Researcher: The target is a PilT domain protein from Nostocales.

Target sequence: MTVRFLLDSNIISEPSRPIPNTQVLDQLNRYRSEVAVASLVVHEILYGCWRLPLSKRKDSLWKYIQDSVLDLPVLDYDLNAAKWHAQERDRLSKIGKTPAFIDGQIASIAFCNDLILVTNNVADFHDFEDLVIENWFTIS

Starting minibinder: MSFMEEMREYYLRIKYLEEQIEKVKDSKEKKELMKQLNDVEWEGVEKVEDKLGEEFGIEDIDIYLYFFNQFAEYFENNQ

Backbone model:
């Protein structure tokens, strides 16, 4: 199985919504064996779940995480990602476009693993050099 | 306000937020609107939970989600 896509938090979280975007669901199903998630995105989703009060909402999210998210390939922010990220952050800061640190981590994982980053927040990643981005909310 | 009127209000709030999310360019604002949207959706599901639990003793999240989605579809087709 060849992973092609790195999913941002807003994409991987979409199936947990009461009325999910059907284009995102279709793409997740179509590419289900070709997607990965960054460990820091898993952290975001888990933290978001643990913060919820006891509720059927919390139970539903936890079931989704266990059944779908935790079975995905998980990629780490490793030394290669850190090296690329440091150079990109320096470059972007010098032109007044310093990205949020977590966005730089996600971008570096995608770039260093030759993955297409999938996100609804294209503007957050647009300035990273040579990063391939898709938005599954707005597929034409 | 009747139950159906409450469900219509949730539908309208959801549609408004969806429209704002499509228009906004600022990523931080977009993330905040998406959080608001998710919260409003779950508030609507909780109203279905209250209604079905109180009137029929139903305690099944999949049934709440099913009816919530059916109400949204109904309001979409009857605008």

Modeller: All structures and binding outcomes here are computed predictions, not measurements.

Researcher: What does K31→L + W42→Q do to the binder?

Modeller: This mutant comes out far behind in the prediction. It gives up K31's salt bridge to target D124 and W42's packing against target P18 and R57. No reliable pose emerges, and either loss could be responsible.

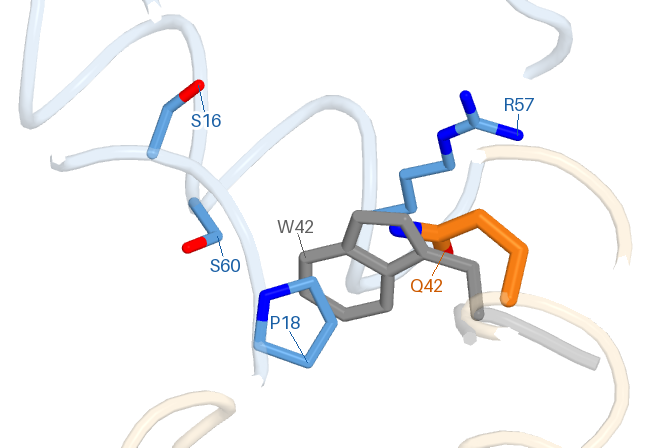
W42→Q laid onto the baseline's pose, with the old side chain gray, the new one orange, and target S16, P18, R57 and S60 blue. Dashes in these pictures mark polar contacts in a single prediction; some don't hold up in repeat predictions, and the text doesn't count them.

Researcher: And K31→I + V45→F?

Modeller: The predicted effect is strongly negative, with no settled pose. Isoleucine cannot pair with target D124, and phenylalanine may be too bulky where V45 meets target P18.

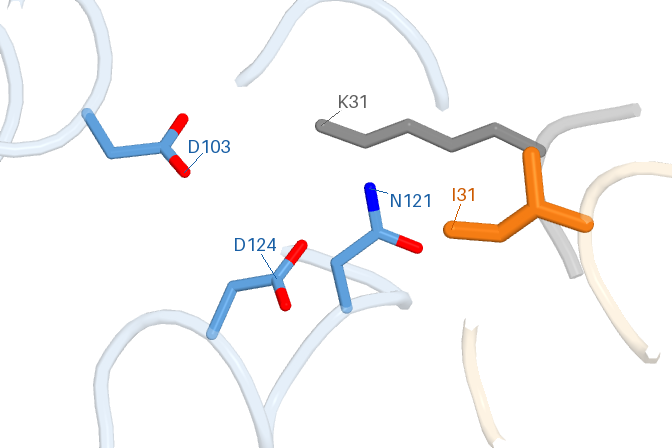
K31→I beside target D103, N121 and D124.

Researcher: What about E41→D + Y64→L?

Modeller: It is a much poorer predicted binder. Yet D41 keeps the salt bridge to target R17 and the packing against P18, and L64 still touches target K56. Both side chains are smaller, but the contacts don't explain the drop.

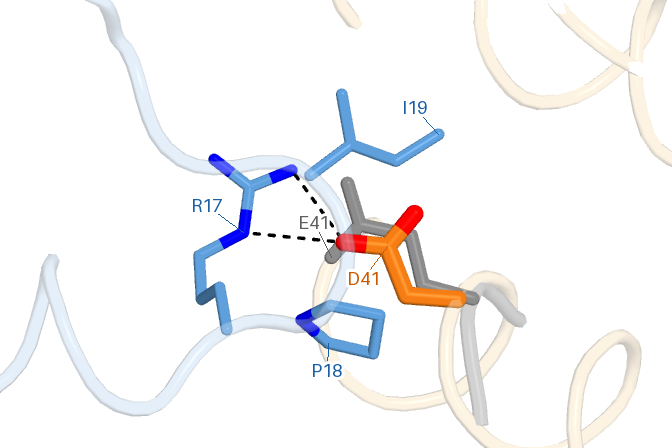
E41→D with target R17, P18 and I19.

Researcher: How does W42→V + E49→T fare?

Modeller: It is computed to be very unfavorable, and its placement is uncertain. Valine offers target P18 and R57 much less surface than tryptophan, while threonine lacks the charge that pairs E49 with target K56.

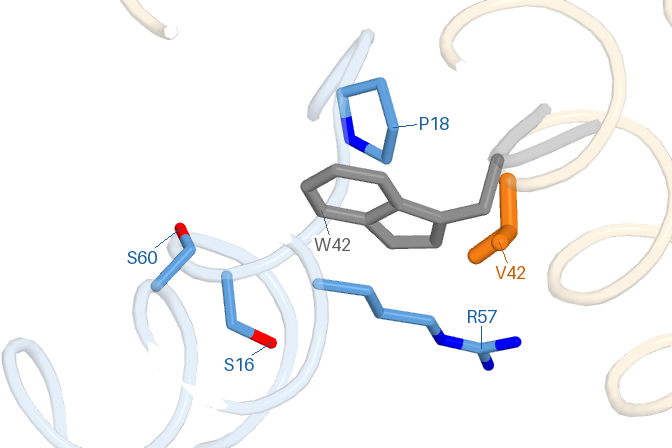
W42→V laid onto the baseline's pose, near target P18, R57 and S60.

Researcher: And Y64→F + N69→S?

Modeller: The prediction is about level, so the baseline stays. F64 rests against target K56 as tyrosine does, while S69 loses N69's hydrogen bond to the backbone of target P18. That bond and the tyrosine hydroxyl both appear dispensable.

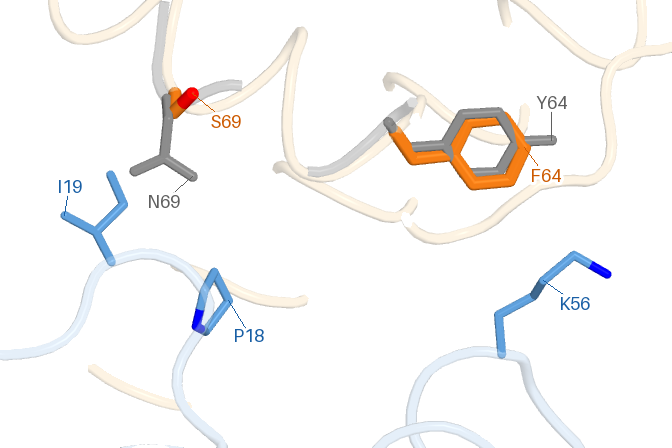
Y64→F + N69→S with target P18, I19 and K56.

Researcher: What happens with L37→I + E41→S?

Modeller: The mutant falls far behind in the prediction and has no dependable pose. In the baseline, L37 leans on target R17 and E41 pairs with its charge. Serine lacks that charge and reach, and β-branched isoleucine may suit the helix less well.

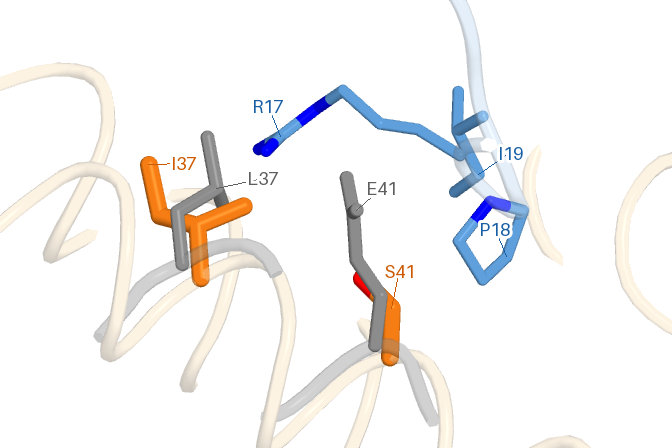
L37→I + E41→S near target R17, P18 and I19.

Researcher: And E49→L + E59→D?

Modeller: That is computed to be strongly unfavorable, leaving the pose unresolved. Leucine cannot keep E49's salt bridge to target K56. Binder loop residue E59 only grazes that lysine, so position 49 is the likelier cause.

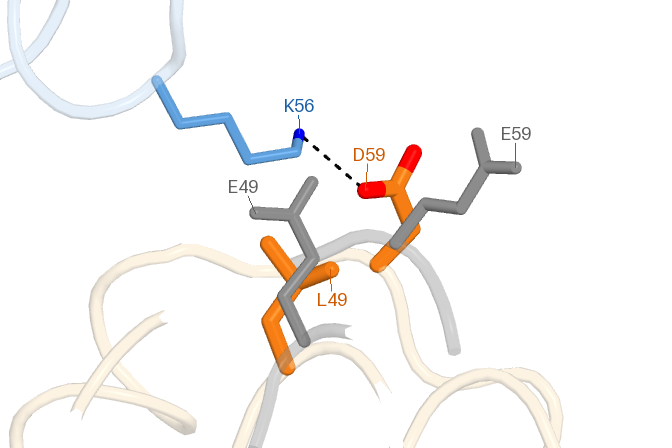
E49→L + E59→D around target K56.

Researcher: What about W42→Y + L65→I?

Modeller: Predicted binding is much poorer, with no convincing pose. Both original side chains press on target P18 from neighboring helices. The substitutions conserve aromatic and aliphatic character, so exact shape may matter around this proline.

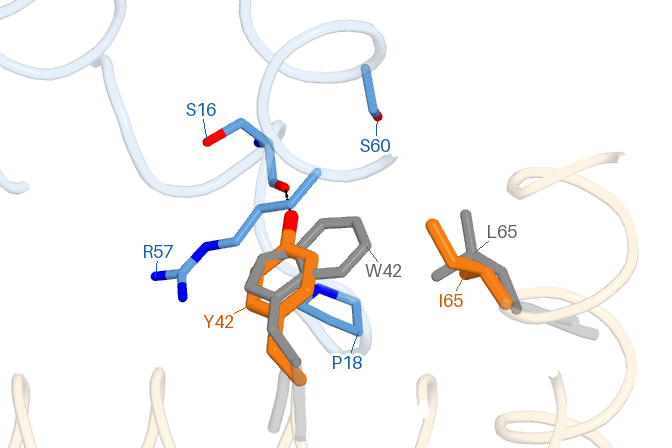
W42→Y + L65→I with target S16, P18, R57 and S60.

Researcher: How about D39→G + I61→T?

Modeller: The predicted effect is large and negative, and the binder cannot be placed reliably. Glycine removes D39's salt bridge to target R57, while threonine puts a smaller, polar group where I61 lies against target K56.

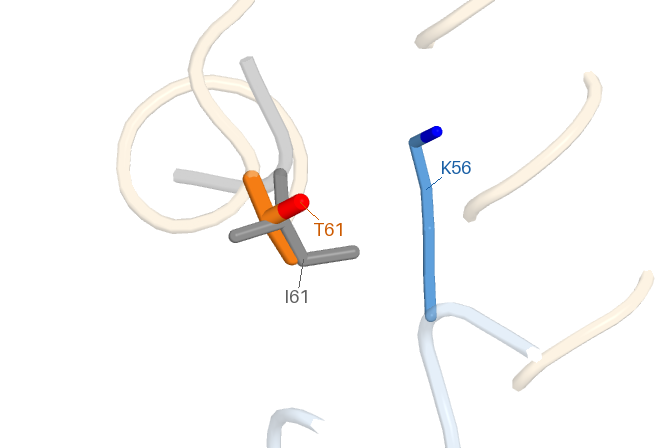
I61→T beside target K56.

Researcher: And W42→I + N69→M?

Modeller: It comes out far behind in the prediction, without a clear pose. Methionine cannot replace N69's hydrogen bond, but the serine mutant tolerates that loss. Suspicion therefore falls on removing the tryptophan ring from target P18 and R57.

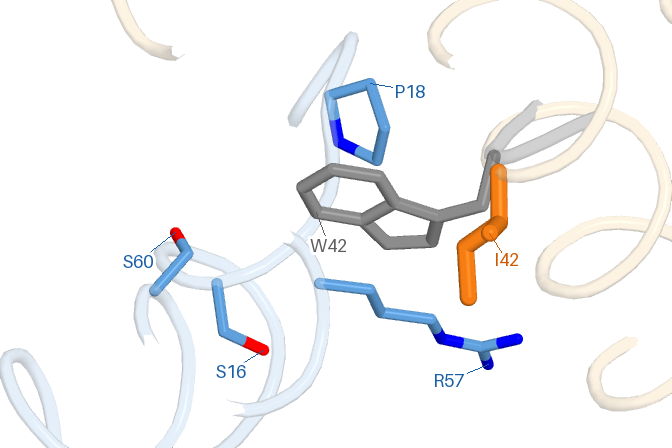
W42→I laid onto the baseline's pose, near target P18, R57 and S60.

Researcher: What does N38→G + E41→Q do?

Modeller: It comes out ahead in the prediction and becomes the baseline. Q41 gives up the salt bridge to target R17, stays against target P18, and now packs against target I19 and hydrogen-bonds to its backbone. An amide can donate a hydrogen bond, which glutamate's carboxylate cannot. Position 38 only brushes the target before and after. Elsewhere, binder L37 loses its packing against target R17, binder M34's backbone bonds to that arginine, and binder K30 and W42 gain packing against target N120 and S60, respectively. Glycine may allow this shift, but neither substitution can be credited alone.

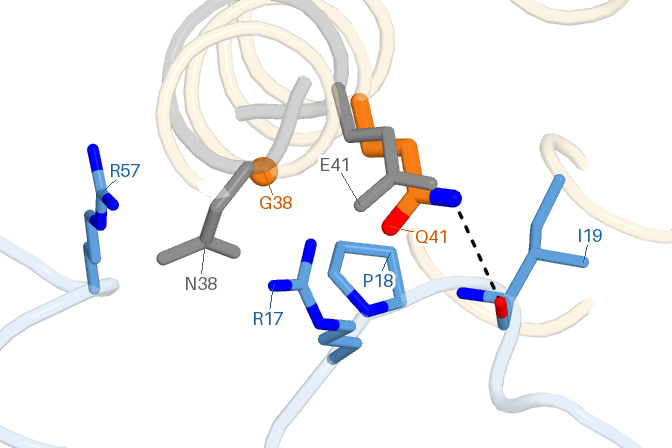
N38→G + E41→Q with target R17, P18, I19 and R57.

Researcher: From that baseline, what about L37→F + E49→L?

Modeller: This is a far poorer predicted binder, with no trustworthy pose. L37 now only skims target R17, though a ring there could crowd it. Leucine at 49 again removes the salt bridge to target K56, a plausible shared cause.

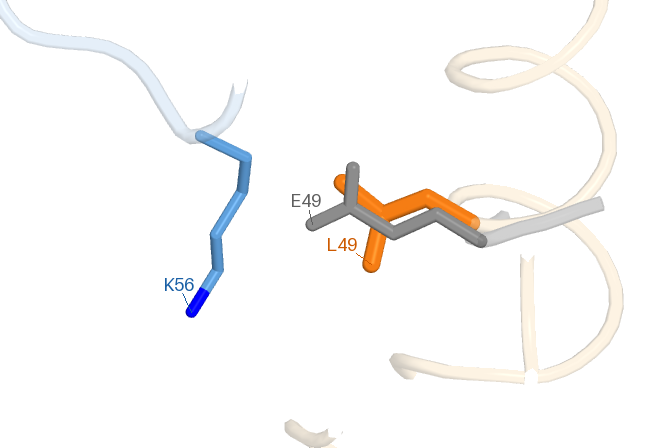
E49→L beside target K56.

Researcher: And Q41→D + N69→Q?

Modeller: The pair is computed to be very unfavorable. Q69 keeps the bond to target P18's backbone. D41 restores the salt bridge to target R17 but loses hold of target I19, and binder M34's backbone bond disappears. Reach seems to matter more than charge at 41.

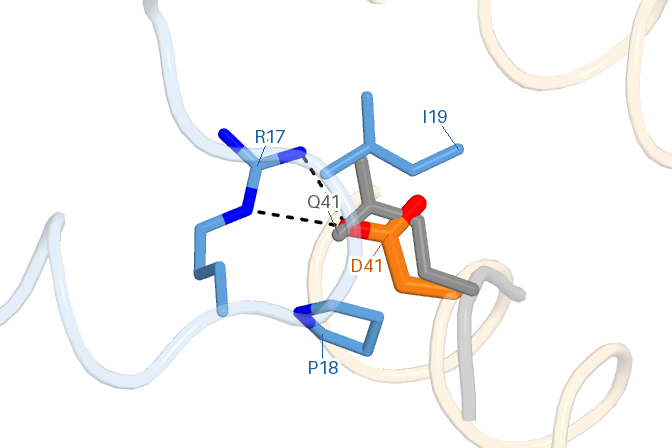
Q41→D with target R17, P18 and I19.

Researcher: How does F71→L + E73→A fare?

Modeller: The predicted effect is positive, and both substitutions join the baseline. These positions in the binder's third helix make no lasting contact with the target before or after, so the contacts don't explain the gain.

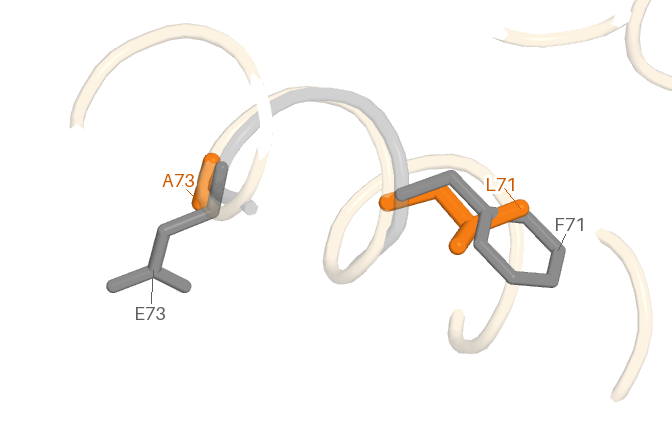
F71→L + E73→A, with no target residue close enough to draw.

Researcher: What about D26→G + E54→K?

Modeller: It drops far behind in the prediction and finds no reliable pose. Neither original residue steadily touches the target. A looser loop at 26 or the reversed charge at 54 might disturb the binder itself, but that is conjecture.

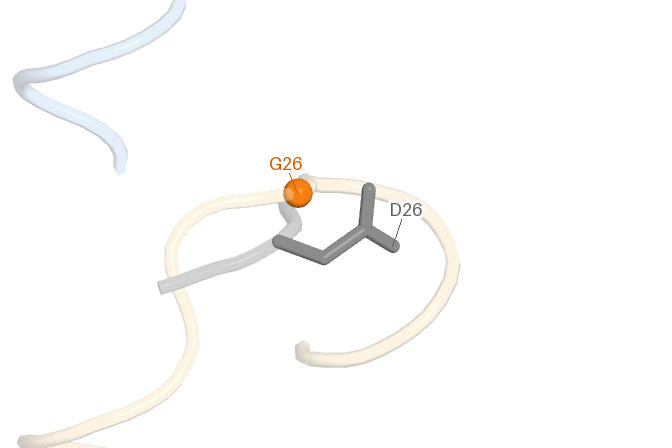
D26→G, with no target residue close enough to draw.

Researcher: And S27→G + D50→E?

Modeller: The predicted effect is roughly neutral, so neither is kept. G27 bonds to target D124 through its backbone, standing in for serine. Binder K31 switches its salt bridge from target D124 to target E44, and binder M34 gains packing against target N10 and N120. Position 50 stays off the interface.

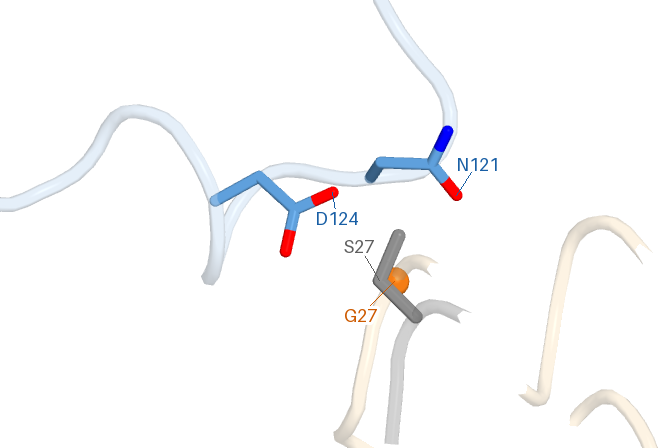
S27→G near target N121 and D124.

Researcher: What does K51→Y + E59→D do?

Modeller: It comes out about even in the prediction, and the baseline stands. Position 51 has no steady target partner either way. D59 forms a salt bridge to target K56 without evident benefit, perhaps because binder E49 already supplies one. This tolerance further implicates E49→L in its earlier pairing with E59→D.

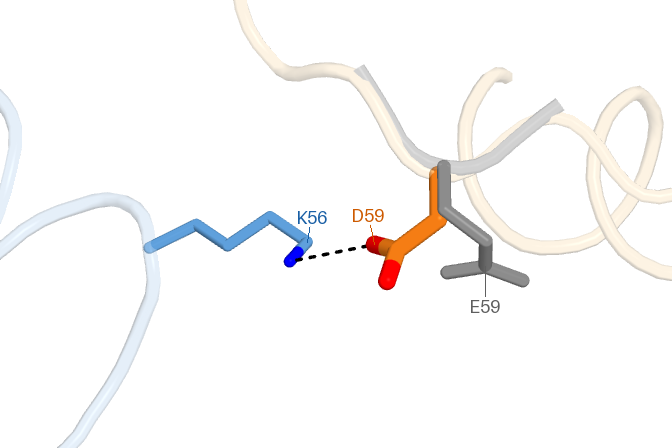
E59→D beside target K56.

Researcher: Which design is best overall?

Modeller: The one carrying N38→G + E41→Q + F71→L + E73→A. It is a far better predicted binder than the start, with a confidently modelled interface.

Final sequence: MSFMEEMREYYLRIKYLEEQIEKVKDSKEKKELMKQLGDVQWEGVEKVEDKLGEEFGIEDIDIYLYFFNQLAAYFENNQ

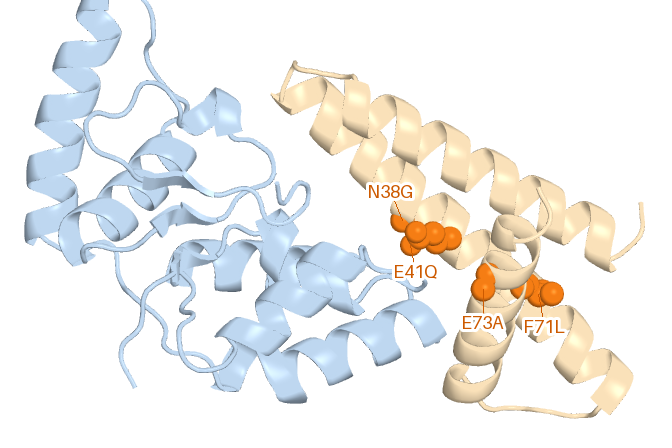
The final complex, with the target pale blue, the binder pale orange, and side chains that differ from the start as orange spheres.

Researcher: What does this target want from a binder?

Modeller: The predictions favor close nonpolar packing around target P18 and I19, supplied by binder W42, V45, L65 and F68. They also favor glutamine at 41 reaching target I19's backbone, together with glycine at 38.

Complementary charges flank that patch. Binder D39 pairs with target R57, and binder E49 with target K56, against which binder I61 and an aromatic ring at 64 also rest. Binder K31 pairs with target D124, while binder K30 bonds to target N120. The side-chain hydrogen bonds from binder S27 and N69 look less important.

The predictions argue against replacing W42, shortening residue 41, or making K31 or E49 nonpolar, although each warning rests on paired substitutions. Positions off the interface also deserve care: L71 with A73 is favored in the binder, whereas G26 with K54 is strongly disfavored.